# An antibody Fv against an Anaerolineae response regulator

The target was a response regulator transcription factor from an Anaerolineae bacterium, possibly a single domain of it.

Target sequence: MSRARRWSEEVEKLWLNLTERERTAAKALANGLENKAIATAMVVNLRTTETHVSKILDKLCVDSRLQAALWVRDHLPESWWR

Starting Fv: VH: QVQLVQSGAEVKKPGSSVKVSCKASGGDISLYLISWVRQAPGQGLEWMGWIKRILGKTNYAQKFQGRVIITADESSNTAYMELNSLKSEDTAVYYCAKPRPKHYHGPDPDDDDNKDIWGQGTMVTVSS VL: DIVLTQTPLSLPVSLGDQASISCRSSQSLLSSNGNTYLHWYLQKPGQSPKLLIYKVSNRYSGVPDRFSGSGSGTDFTLKISRVEAEDLGVYFCSQTDSSRRWTFGAGTKLELK

The starting design lay across several target helices and an adjoining loop. Heavy and light chain residues carry the prefixes H: and L:, numbered sequentially along each chain, and unprefixed residues belong to the target. All structures and binding outcomes here came from computation, not experiment.

In CDR-H2, H:I54 rested against K13 and L14, and H:L55 against L14, L60 and C61. CDR-H3 followed the helix from T51 to D58, with H:K102 and H:H103 also reaching D63. From CDR-L3, L:R100 formed salt bridges with D58 and D63. Each variant was compared with the parent sequence, the best design up to that point.

## CDR-H3 and the helix bearing D58

The first variant combined I to T at position H:54, P to H at position H:101 and Y to Q at position H:104. Predicted affinity fell. The threonine kept contact with K13 but lost L14, while the histidine lay against D58 as proline had. The glutamine gave up tyrosine's contact with T51 and added hydrogen bonds to K55 and D58. The new polar contacts may not have repaid the lost nonpolar ones, though no change was tested alone.

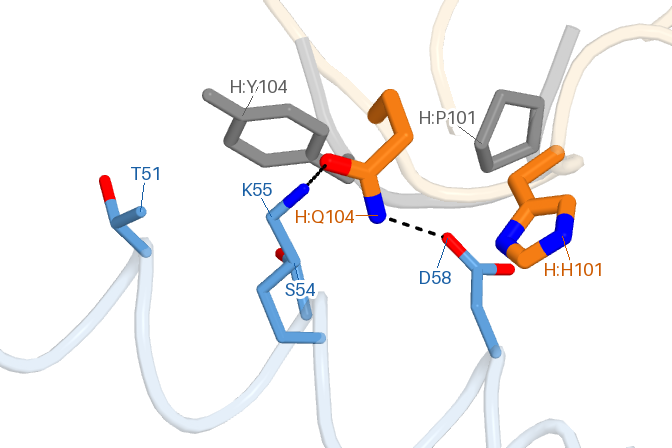
H:Y104Q and H:P101H near T51, K55 and D58, with old side chains gray, new ones orange and target residues blue. Throughout, dashed lines are the polar contacts of just the one model drawn; a bond that most other predictions lack is treated as absent in the text.

Y to E at position H:104 brought a large predicted loss. The tyrosine had lain against T51 and K55, its backbone bonded to D58, but the variant could not be placed reliably. Glutamate might have paired with K55, yet repulsion from D58 and removal of the ring plausibly mattered more.

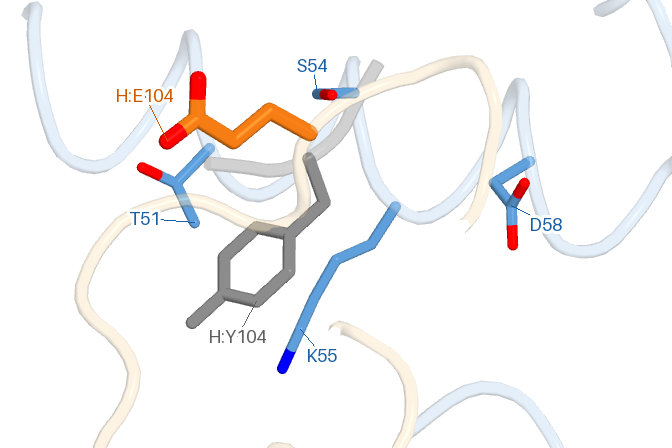
H:Y104E beside T51, S54, K55 and D58.

With K to D at position H:52, P to E at position H:101 and H to K at position H:103, the modelled interface deteriorated severely. No dependable pose emerged. H:K52 had bonded to the backbone of D58 and K59, H:P101 had touched D58, and H:H103 had fitted among S54, L57, D58 and D63. Bringing acids toward D58 was a likely liability, as was disturbing the histidine's network.

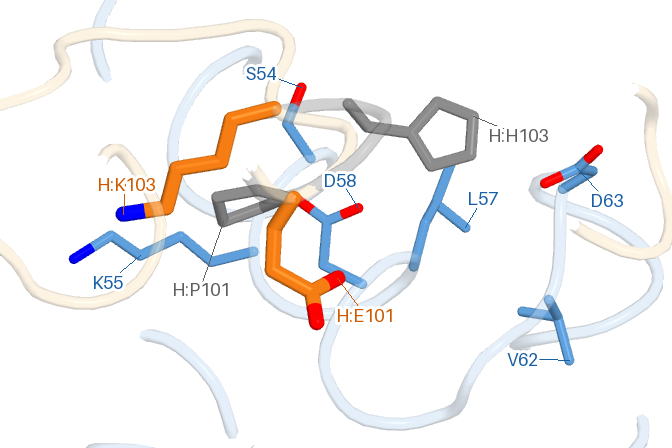
H:H103K and H:P101E laid onto the parent's pose, near S54, L57, D58 and D63.

## CDR-H2 and the patch around L14 and C61

Pairing L to F at position H:55 with Y to L at position H:104 decreased predicted affinity. Phenylalanine retained the contacts with L14, L60 and C61, while the new leucine kept K55 but lost T51. H:K52 also lost its contact with C61 and its bond to D58. The larger ring may have displaced this neighbor, but the two changes could not be separated.

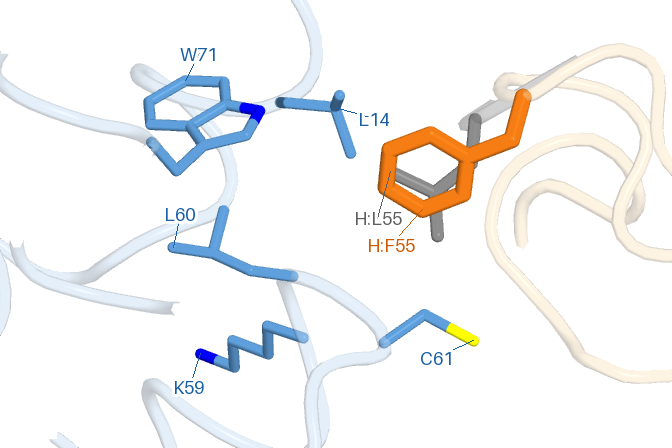
H:L55F among L14, K59, L60, C61 and W71.

Predicted affinity fell steeply after L to H at position H:55, and the binding mode became uncertain. Leucine had met L14, L60 and C61 with pure hydrocarbon. Histidine's nitrogens need hydrogen-bond partners, which this largely nonpolar patch probably could not supply.

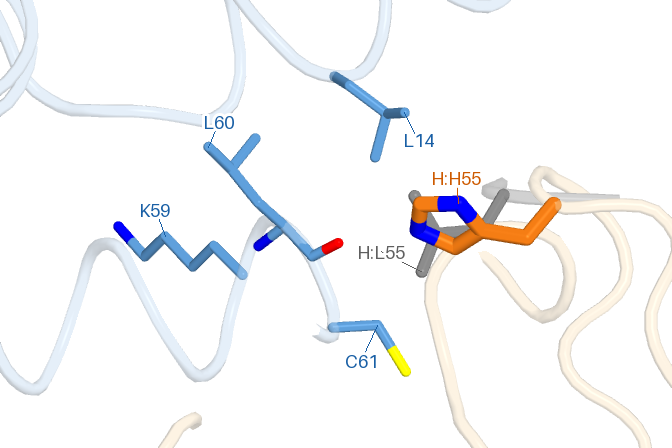
H:L55H facing L14, K59, L60 and C61.

Next door, I to W at position H:54 produced a large predicted loss. Isoleucine had fitted against K13 and L14, whereas the tryptophan variant had no convincing placement. Both residues are hydrophobic, so bulk or shape was the likelier problem.

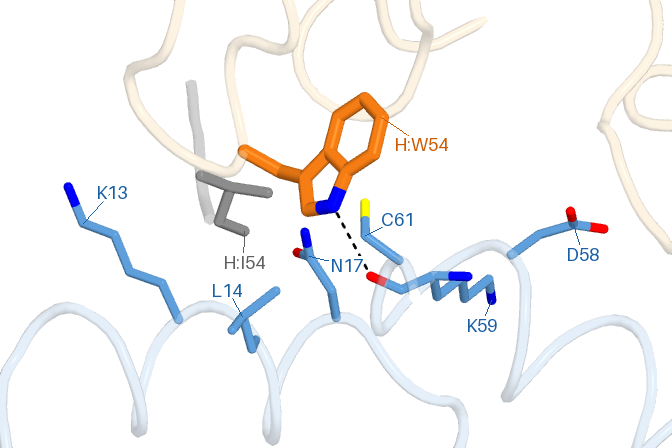
H:I54W near K13, L14 and N17.

The modelled interface deteriorated sharply with L to F at position H:33 and P to N at position H:101. The leucine had only grazed C61, and the proline had rested on D58. Crowding by phenylalanine or loosening of CDR-H3 could have been responsible, but the pose was too uncertain to tell.

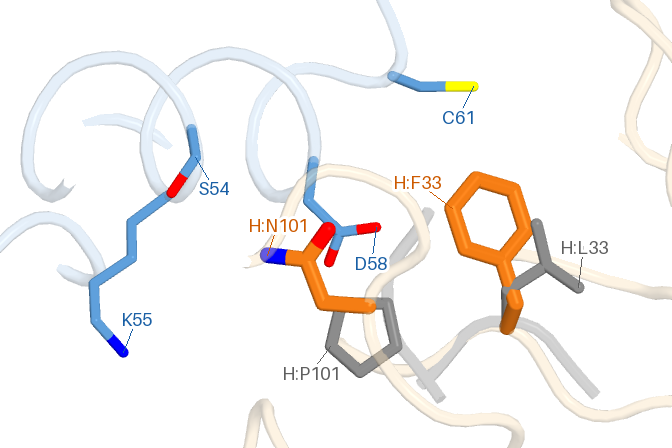
H:P101N and H:L33F near D58 and C61.

## The rim, from D63 to R47 and K13

In CDR-L3, S to M at position L:98 lowered predicted affinity. Both side chains merely brushed D63, so the contacts did not explain the decrease.

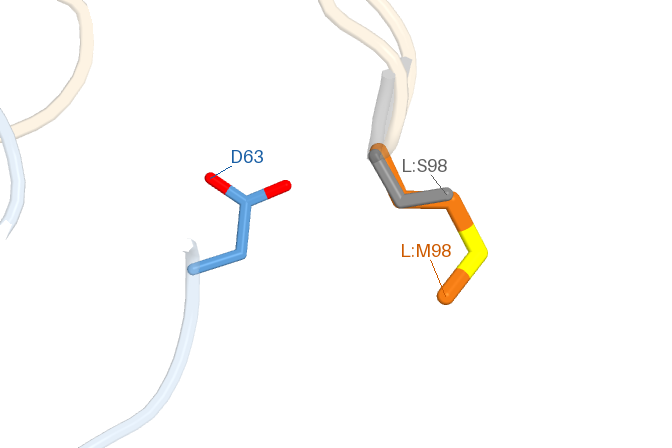
L:S98M beside D63.

G to P at position H:106 and P to G at position H:107 together gave a predicted gain. Neither position had held a steady contact, and both now lightly touched R47. H:D108 gained a hydrogen bond to T51 and the backbone of H:H103 one to S54, while H:Y104 lost its contacts with T51, K55 and D58. Proline restricts the backbone and glycine frees it, so the exchange probably reshaped the loop. This variant became the parent sequence.

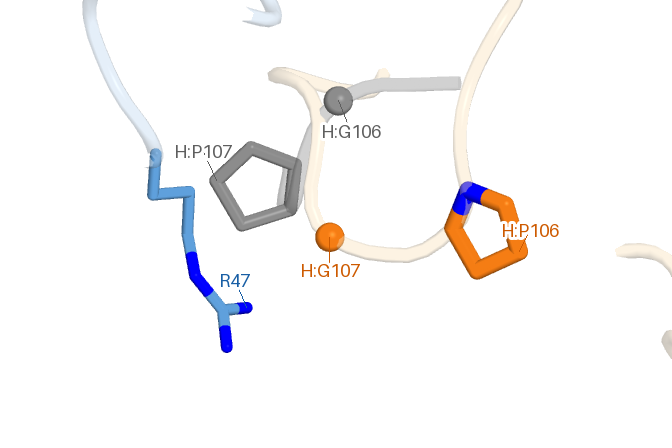
H:G106P and H:P107G near R47, with the old binder laid onto the new pose.

Predicted affinity rose with S to V at position H:30, N to D at position L:33 and D to N at position L:97. The valine came within grazing distance of K13, which serine had not steadily reached. Position L:33 lost a faint contact with D63, and L:97 remained away from the target. Elsewhere, H:R53 gained a salt bridge with E10 and H:L55 settled against L60, suggesting an indirect benefit that could not be assigned to one change. All three were carried forward.

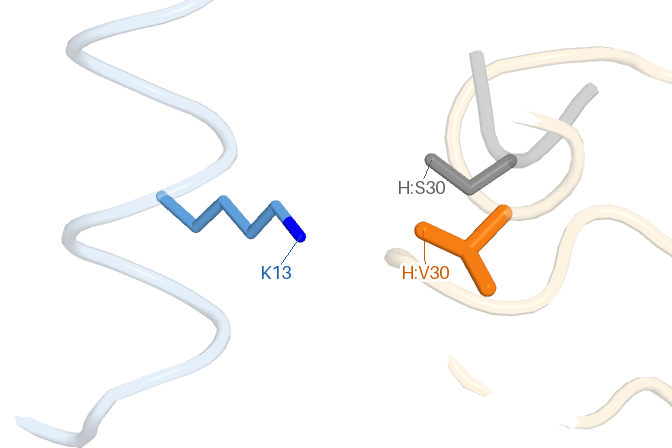
H:S30V beside K13.

## The loop from C61 to D63

Combining V to I at position H:30 with R to N at position L:100 caused a large predicted loss. The isoleucine lost valine's light touch on K13. In the parent sequence, L:R100 had paired with D58 and bonded to the backbone of L57, C61 and V62, whereas asparagine only skimmed C61. Being short and neutral, it was probably the costlier change.

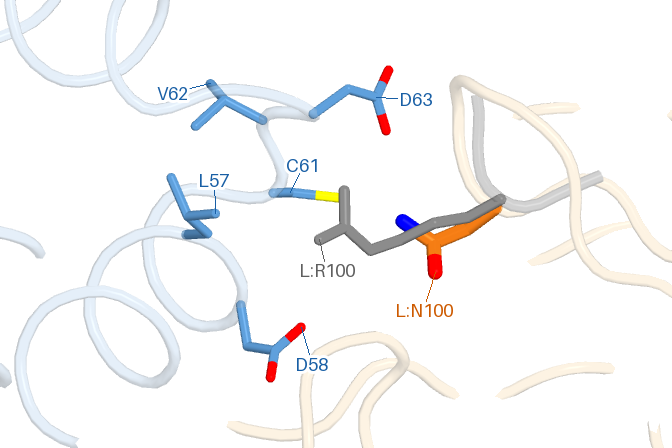
L:R100N near L57, D58, C61, V62 and D63.

A variant with W to Y at position H:50, P to K at position H:109 and R to D at position L:100 showed a steep decrease in predicted affinity. It lacked a trustworthy pose. The tryptophan had covered C61, and the proline had brushed T51. Replacing arginine with an acid near D58 and D63 was the most obvious suspect, though not an isolated one.

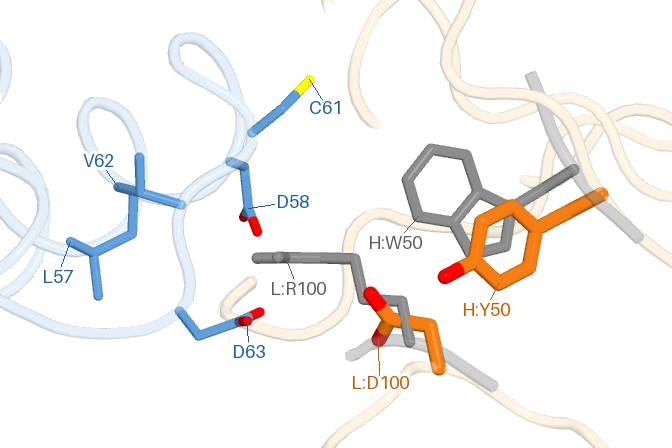
L:R100D and H:W50Y near D58, C61, V62 and D63.

## CDR-H1 and the flank of CDR-H3

With L to V at position H:33 and D to Y at position H:111, predicted affinity fell sharply. Valine grazed C61 as leucine had, tyrosine lost aspartate's slight contact with K55, and H:K52 lost its bond to the D58 backbone. Removing negative charge near K55 may have contributed, but these small shifts hardly explained so large a loss.

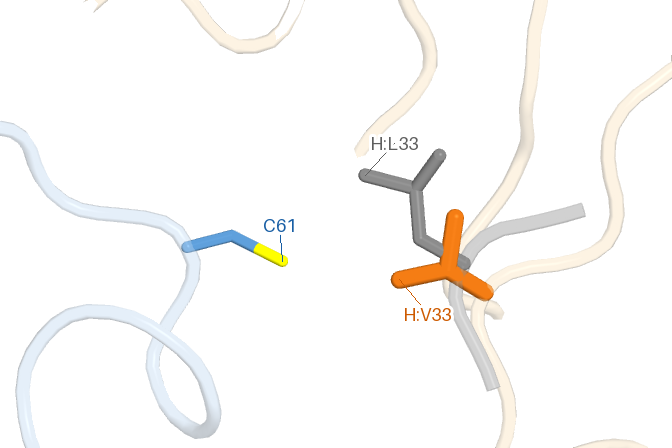
H:L33V beside C61.

Y to L at position H:32 improved the modelled interface. Neither residue touched the target steadily. H:D113 regained a salt bridge with K55, while H:K52 again lost its bond to D58, which was therefore apparently dispensable. The leucine may have acted by altering how the loops sat together, and it entered the parent sequence.

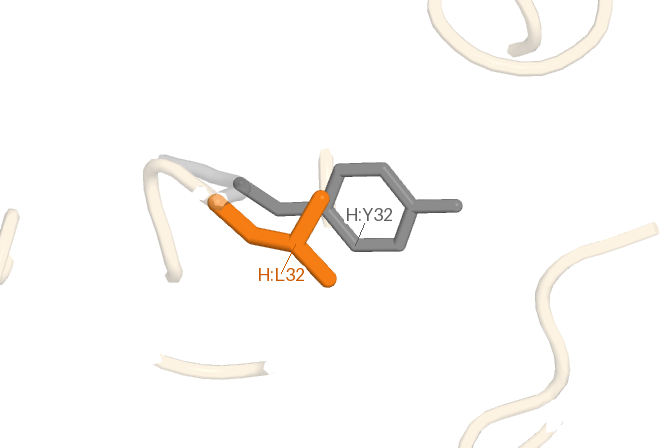
H:Y32L, with no target residue close enough to be drawn.

## The center of the interface

L to M at position H:55, H to D at position H:103 and R to F at position L:100 together led to a large predicted loss. The complex could not be modelled with confidence. Methionine preserved nonpolar character at the L14 patch, but the other changes removed partners of D58 and put an acid beside it, a more probable cause.

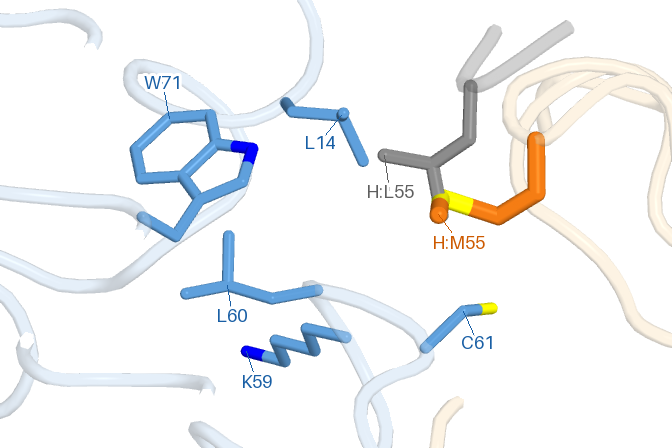
H:L55M among L14, L60, C61 and W71.

Predicted affinity decreased greatly with H to Y at position H:105, D to S at position H:108 and R to Y at position L:100. H:Y105 leaned on R47 in place of histidine's hydrogen bond to S54, and H:S108 lost T51. L:Y100 hydrogen-bonded to D58 and the backbone of L57 and V62 but could not form a salt bridge, and H:W50 lost C61. Hydrogen bonds alone may not have replaced arginine's charge, although the heavy chain losses could also have counted.

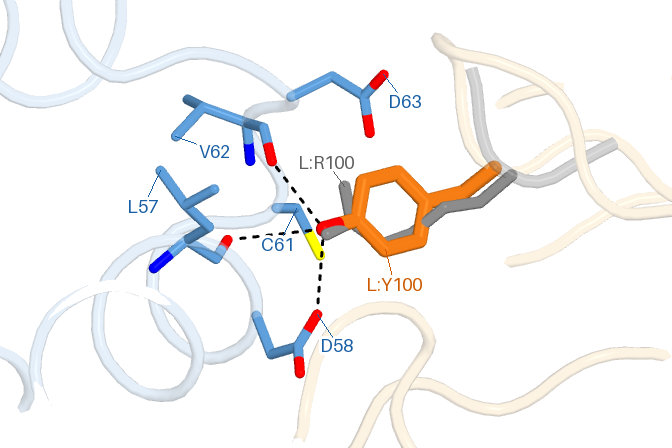
L:R100Y near L57, D58, C61, V62 and D63.

## What the target wants from a binder

The best design carried H:S30V, H:Y32L, H:G106P, H:P107G, L:N33D and L:D97N. Its predicted affinity was far above that of the start, and its interface was modelled with confidence.

Final Fv: VH: QVQLVQSGAEVKKPGSSVKVSCKASGGDIVLLLISWVRQAPGQGLEWMGWIKRILGKTNYAQKFQGRVIITADESSNTAYMELNSLKSEDTAVYYCAKPRPKHYHPGDPDDDDNKDIWGQGTMVTVSS VL: DIVLTQTPLSLPVSLGDQASISCRSSQSLLSSDGNTYLHWYLQKPGQSPKLLIYKVSNRYSGVPDRFSGSGSGTDFTLKISRVEAEDLGVYFCSQTNSSRRWTFGAGTKLELK

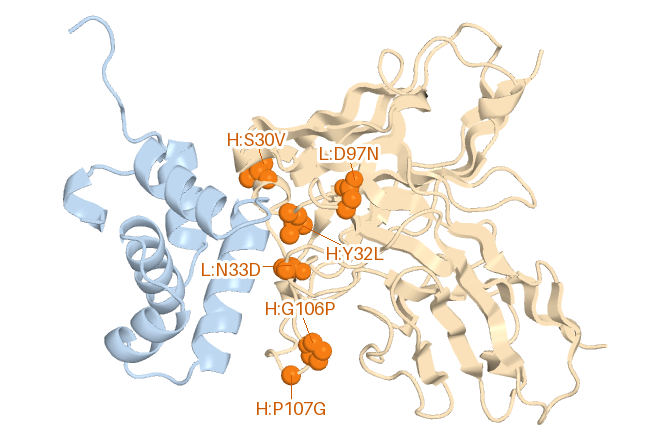
The final complex, with the target pale blue, the binder pale orange and side chains that differ from the start as orange spheres.

The predictions favored positive charge and hydrogen-bond donors around D58, D63 and the neighboring backbone, supplied by L:R100, H:K102 and H:H103. Every variant replacing L:R100 or H:H103 suffered a large predicted loss, though always alongside other changes. The patch of L14, L60 and C61 suited medium-sized aliphatic side chains at H:54 and H:55, with H:W50 covering C61. At the edges of the final model, H:D113 paired with K55, H:D28 and H:E74 paired with K13, and H:D108 bonded to T51.

The models argued against acids close to D58, histidine at H:55 and tryptophan at H:54. The predicted gains all came from changing positions with little or no direct contact, while the central side chains were left in place.